# Swapping side chains on a minibinder for a Variovorax protein

The surface this binder covers is mostly loop: one stretch rich in glycine and cysteine, and a neighboring one bearing phenylalanine, isoleucine and arginine. It belongs to a cysteine-rich secretory protein family protein from Variovorax sp. 770b2.

Target sequence: MAPIAPVAPAAPAVAPATPPATSSTDLPKTAFQQEALDAHNKARAEEGKGLSSLKWSAKLQTDAQAWADQCAFSHQVPAGEGQNLFATSKPTATASEAVHDWMTEKAGYTYGAAGGTCVPGKMCGHYTQVIWQDTTEVGCAVKTCETMKDGISPGTILVCNYSPAGNFIGRPPYRAQ

Starting 65-residue minibinder: MEKLVKKILKNFNFDGDDFKEQVKDIMEEEKLSKKERRELMEMLKKGFKKIGFPMPDEYIEEILK

Predicted starting complex, target first:
Amino acid sequence: MAPIAPVAPAAPAVAPATPPATSSTDLPKTAFQQEALDAHNKARAEEGKGLSSLKWSAKLQTDAQAWADQCAFSHQVPAGEGQNLFATSKPTATASEAVHDWMTEKAGYTYGAAGGTCVPGKMCGHYTQVIWQDTTEVGCAVKTCETMKDGISPGTILVCNYSPAGNFIGRPPYRAQ
Amino acid sequence: MEKLVKKILKNFNFDGDDFKEQVKDIMEEEKLSKKERRELMEMLKKGFKKIGFPMPDEYIEEILK
Repeated sequence: MAPIAPVAPAAPAVAPATPPATSSTDLPKTAFQQEALDAHNKARAEEGKGLSSLKWSAKLQTDAQAWADQCAFSHQVPAGEGQNLFATSKPTATASEAVHDWMTEKAGYTYGAAGGTCVPGKMCGHYTQVIWQDTTEVGCAVKTCETMKDGISPGTILVCNYSPAGNFIGRPPYRAQ
Repeated sequence: MEKLVKKILKNFNFDGDDFKEQVKDIMEEEKLSKKERRELMEMLKKGFKKIGFPMPDEYIEEILK
């Protein structure tokens, strides 16, 4: 049976093992969620523009998961949220590879006070959302999809939602220093 | 009106000054009334939101003035 020896309490008994289900603000709960937050904040720090670190949002994660679960490679967000999508034919996707892919768009982007420019035929909007100065929160989800509407089937979709939304037309992603 | 919206969305190049000039030129070329100009901007706001580019209200008002 259990040892008789006295055992000091290892940790406070009142600390929850997981946050309450009703919490709207929190730390990442999974390795994937922690990786997503870390990848965003690494990219933001490396930009060299004094961008703040994002905080994790359970609400944004819930919104991102609800959309990822639809297995549709298209945008749908609640009012005031921004969104980035990543898809792969692989049965899994990491947050690091998604953020890396989005950050490759920097090569086609030229900063400008009225929003900048993007090389014709290229995408830049994932990059500008990742580094959007006034965005303060992120939440991400991933879903393996047997069938993906408007995307690769089978495949995996990774969705990140942001608040406040970035990519406002006519505004730069960060203010010039 | 829907055809104008689709054309403008297709030609968007991130540059907010170029976008503003393009929209104003189209409004002049099509001889849009004040009411029609506001309708166009509301349709553009909805269309751009669907592709991940929200349009600030002050930006809309600057185009309409």

All structures and binding outcomes here are computed predictions, not measurements. Each mutant is built on the running best and compared with it.

## G16L + K50E

What happens if the binder's G16 becomes leucine and its K50 becomes glutamate?

Result: Predicted binding is greatly reduced. G16, in helix 2, forms a backbone hydrogen bond with target A114, while K50 only grazes target H75. The mutant has no reliable pose, and the two effects cannot be separated.

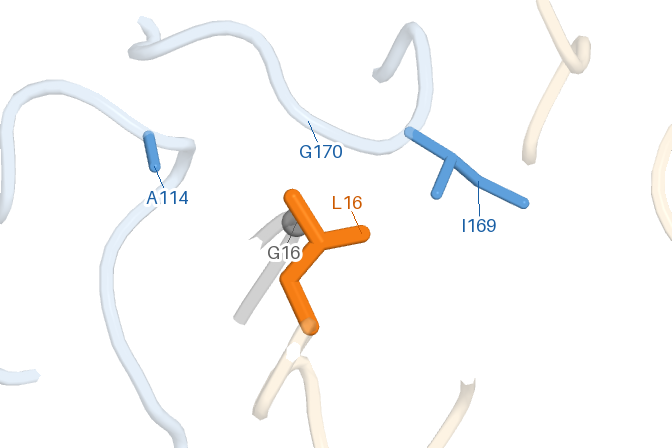
G16L near target A114, I169 and G170, with the old side chain in gray, the new in orange and target residues in blue. Throughout, dashed lines are the polar contacts of just the one model drawn; a bond that most other predictions lack is treated as absent in the text.

## F48Y

How does a hydroxyl on F48, in the binder's helix 3, affect binding?

Result: The swap is predicted to weaken binding. Both rings rest against target I169, and binder F53 gains contact with target G125. The polar hydroxyl may suit this greasy spot poorly, though the contacts show no loss.

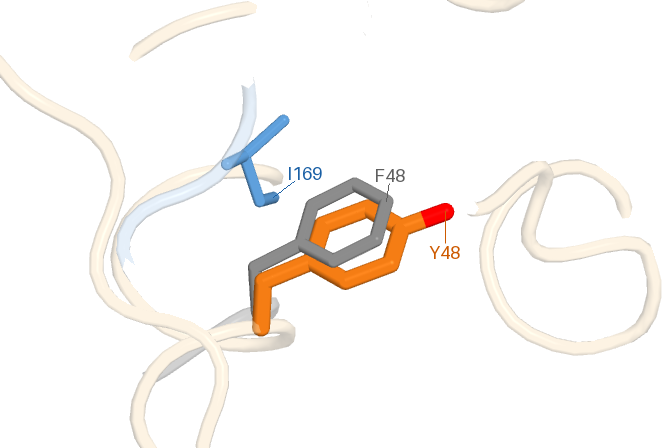
F48Y beside target I169.

## G16I + P54F

What about isoleucine at binder position 16 and phenylalanine at loop position 54?

Result: This mutant is a poorer predicted binder. I16 keeps the backbone bond to target A114, and F54 adds one to N167. However, the binder's F12, F14 and D17 lose their respective contacts with I169, T117 and A114. Despite gains elsewhere, the added bulk may shift the fit.

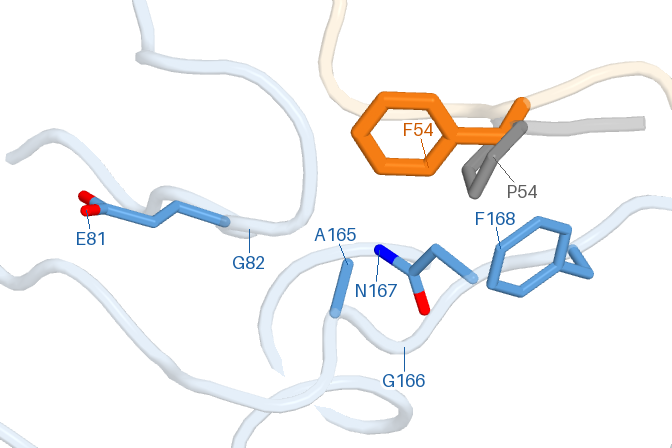
P54F with target E81, G82 and A165 through F168.

## F14K + F53T

What follows when two binder loop phenylalanines become lysine and threonine?

Result: Predicted binding falls sharply. F14 lies against target Y109, T117, C118, C124 and G125, while F53 covers N167 and I169. Without them, no dependable pose emerges, plausibly because so much nonpolar packing disappears at once.

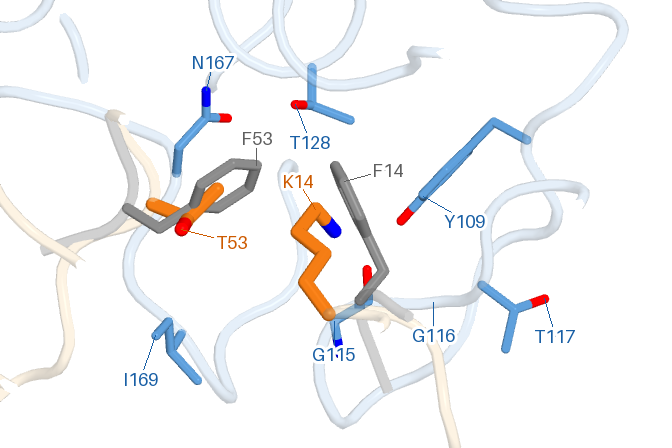
F14K + F53T laid onto the earlier pose, near target Y109, T117, N167 and I169.

## F14M + D17W

How does the binder fare with methionine at 14 and tryptophan at 17?

Result: It is a much poorer predicted binder. M14 keeps target Y109, C118 and C124 and reaches T128, but misses T117 and G125. W17 touches A114, as aspartate does. A flexible chain may replace the ring badly, though tryptophan could share the blame.

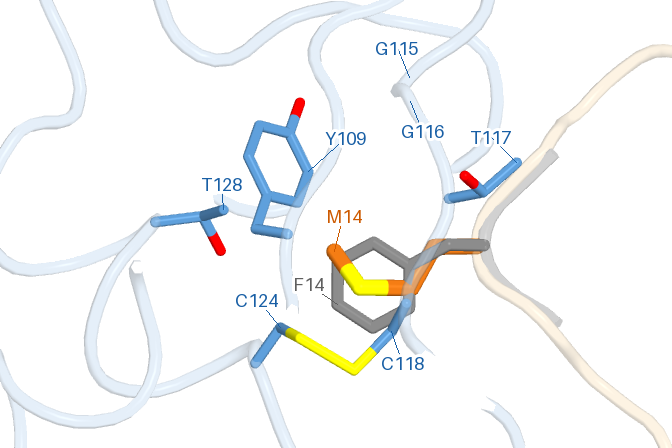
F14M among target Y109, T117, C118, C124 and T128.

## F14I + F48L

What if the binder's F14 and F48 become isoleucine and leucine?

Result: Predicted binding is reduced. L48 still meets target I169, while I14 picks up G116 but loses C124 and G125. New hydrogen bonds elsewhere do not compensate, perhaps because the smaller side chains cover the surface less fully.

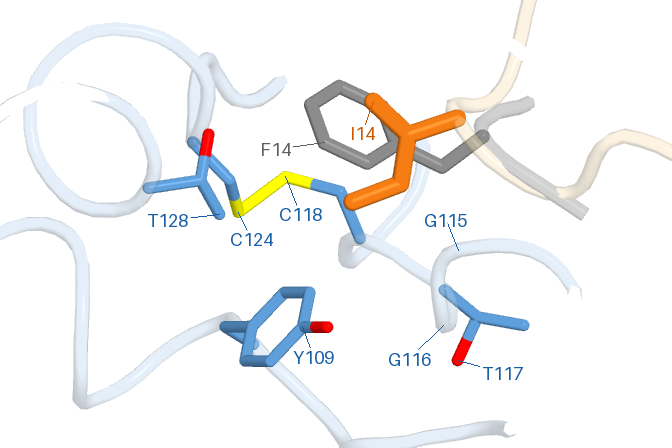
F14I near target Y109, G116, T117, C118 and C124.

## I51E

What does glutamate do in place of I51, in the binder's helix 3?

Result: Predicted binding is improved, and this mutant becomes the running best. I51 has no consistent target contact, whereas E51 brushes H75, and binder F53 now reaches G125. Glutamate may suit this fringe position better than a hydrophobe, but such light contact explains little.

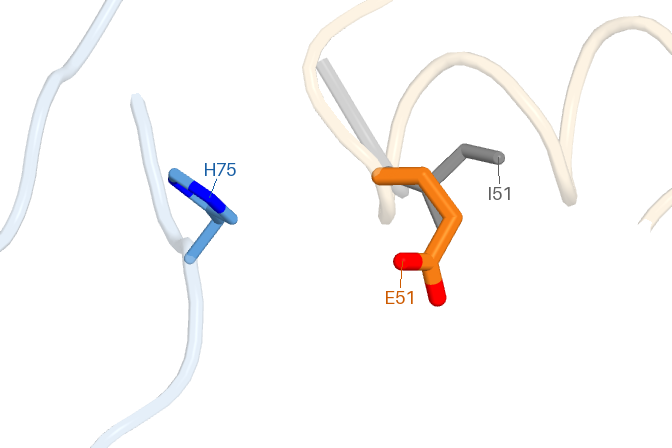
I51E beside target H75.

## P54I

How does isoleucine compare with proline at binder position 54?

Result: The swap is predicted to strengthen binding and joins I51E in the running best. I54 retains proline's packing against target F168 and its backbone bond to I169, and adds a backbone bond to N167, while F53 slips off G125.

Unlike proline, isoleucine has a backbone NH to donate, which probably helps. F54 makes the same bonds in a poorer mutant, but alongside G16I, so that comparison is inconclusive.

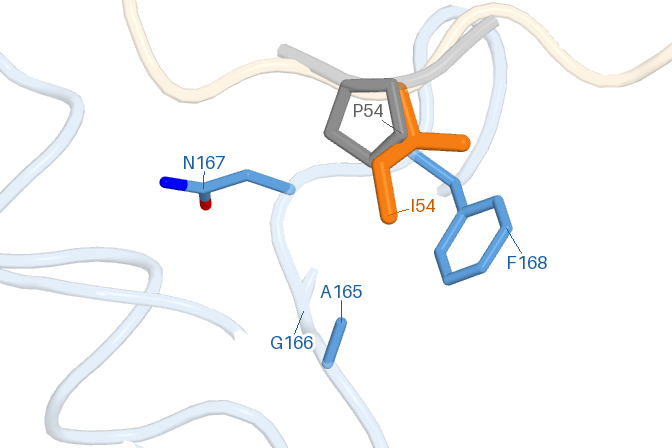
P54I near target A165 through F168, with the old binder laid onto the new pose.

## F14E

What happens with glutamate as the sole swap at binder position 14?

Result: Predicted binding is weakened. F14 spans the target patch from Y109 to C124, G125 and T128, but E14 only skims G116 and T117. A carboxylate seems ill suited to this uncharged pocket.

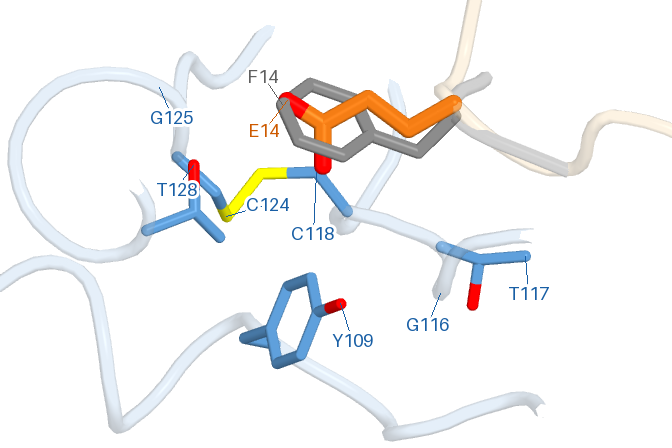
F14E near target Y109, G116, T117, C118, C124, G125 and T128.

## N13P + Y59L

What comes of proline at binder loop position 13 and leucine at 59, in helix 4?

Result: This is a better predicted binder, and both swaps enter the running best. N13's backbone bond to target C118 gives way to a light touch from P13. L59 sits against I169 as tyrosine does, and binder F19 gains contact there while M55 loses it. Proline may stiffen the loop, or leucine may fit better, but neither is tested alone.

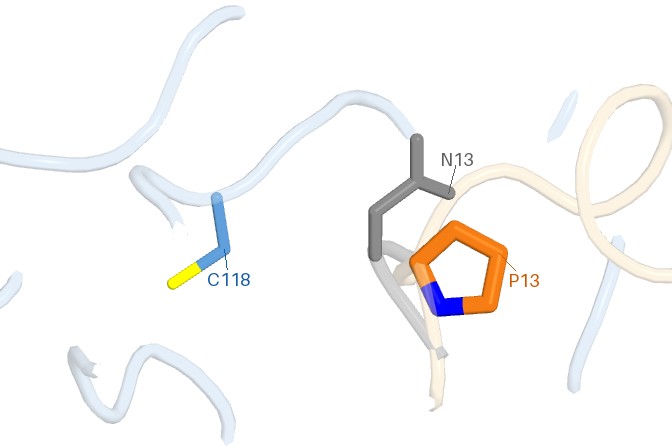
N13P beside target C118.

## F53Y

Does a hydroxyl on the binder's F53 make a difference?

Result: Predicted binding is essentially unchanged, so the running best keeps F53. Either ring lies against target G125, N167 and I169, suggesting room for the hydroxyl but little use for it.

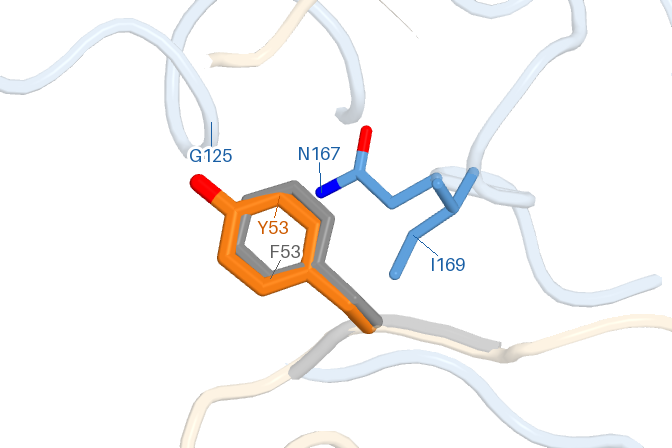
F53Y with target G125, N167 and I169.

## E51N + F53M

What if the binder carries asparagine at 51 and methionine at 53?

Result: The pair is predicted to weaken binding greatly. N51 grazes target H75 much as glutamate does. M53 holds N167 and I169 but loses G125, as does binder F14, and D17 leaves A114. The missing ring, the missing charge or both could be responsible.

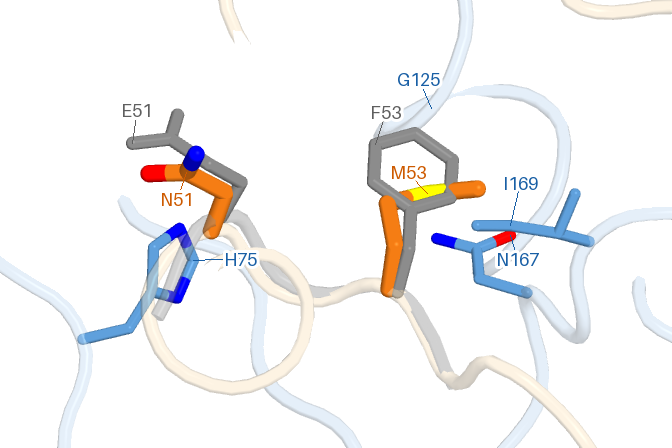
E51N + F53M near target H75, G125, N167 and I169.

## G16M

What does methionine alone do at binder position 16?

Result: Predicted binding drops steeply. Glycine's backbone bond to target A114 disappears, and M16 leans on I169 and G170 instead. Binder F14 loses G125 and T128, and D17 loses A114. Together with the leucine and isoleucine mutants, this suggests that a large side chain here crowds the interface.

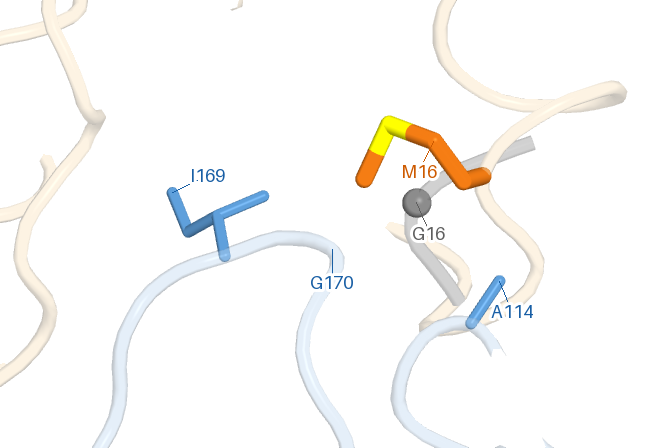
G16M with target A114, I169 and G170.

## F14Y

How does tyrosine behave at binder position 14?

Result: Predicted binding stays about level, and F14 remains in the running best. Y14 keeps target T117, C118 and C124 and forms a hydrogen bond to the C124 backbone, but gives up Y109, G125 and T128. The retained ring and new bond may offset those losses.

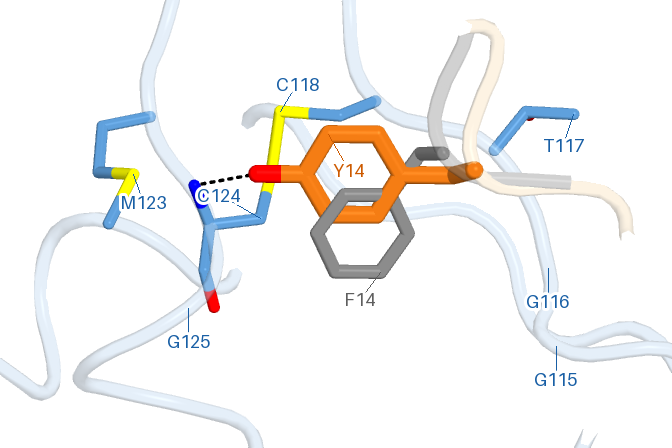
F14Y near target T117, C118, M123, C124 and G125.

## F14A

What happens when the binder's F14 is trimmed to alanine?

Result: The mutant is a far poorer predicted binder. The ring's broad packing shrinks to faint contact with target G116 and T117, and binder D15 loses its backbone bond to G116. The ring apparently both fills the pocket and steadies its own loop.

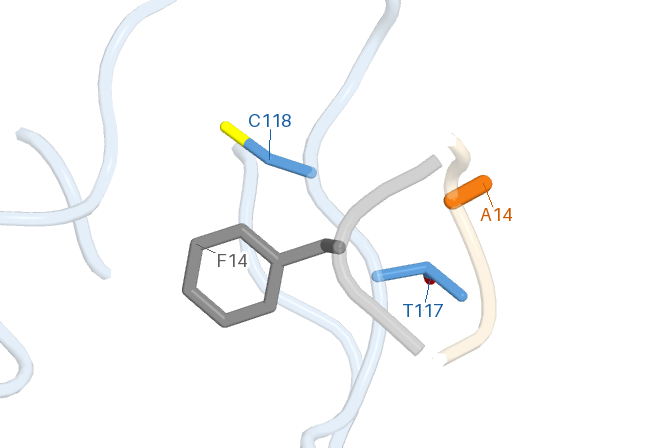
F14A beside target T117 and C118, with the old binder laid onto the new pose.

## G16M + F53Y

How do methionine at binder position 16 and tyrosine at 53 behave together?

Result: Predicted binding is heavily reduced. Y53 keeps phenylalanine's contacts and adds a hydrogen bond to the backbone of target G125. M16 again trades A114 for I169 and G170, and binder F14 loses Y109, C124 and G125. The single swaps point to G16M as the likely cause.

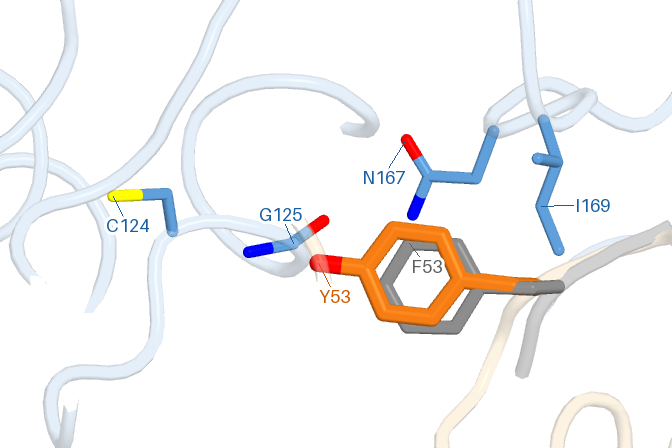
F53Y with target C124, G125, N167 and I169.

## What this target wants

The overall best carries N13P + I51E + P54I + Y59L. It is a far better predicted binder than the start, with a confidently modelled interface.

Final sequence: MEKLVKKILKNFPFDGDDFKEQVKDIMEEEKLSKKERRELMEMLKKGFKKEGFIMPDELIEEILK

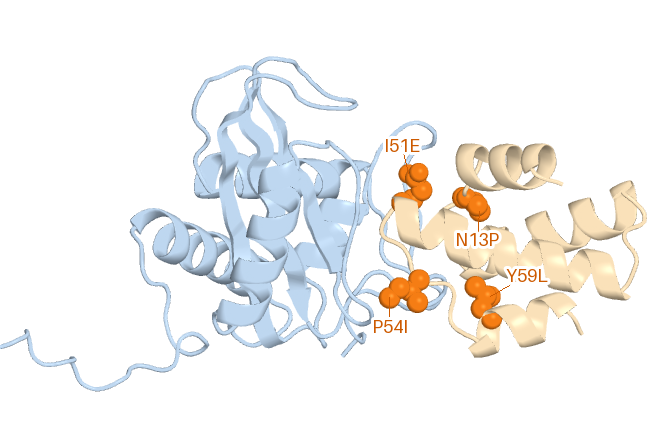
The final complex, with the target in pale blue, the binder in pale orange and side chains that differ from the start as orange spheres.

The predictions favor an aromatic ring at binder position 14, against the target pocket around Y109, C118 and C124. Phenylalanine and tyrosine perform similarly there, and also at 53. They favor glycine at 16, where the backbones of binder D15 and G16 pair with target G116 and A114.

Target I169 is the other hub, surrounded by the binder's hydrophobic F12, F19, F48, F53 and L59. Isoleucine is favored over proline at 54, where the backbone pairs with target N167 and I169. At the edges, glutamate is preferred to isoleucine at 51, and binder E58 keeps an untested salt bridge to target R171. P13 and L59 are supported only as a pair.

The predictions argue against bulk at 16, a small or charged residue at 14 and tyrosine at 48. Removing the ring at 53 also looks risky, though that is only tried alongside other swaps.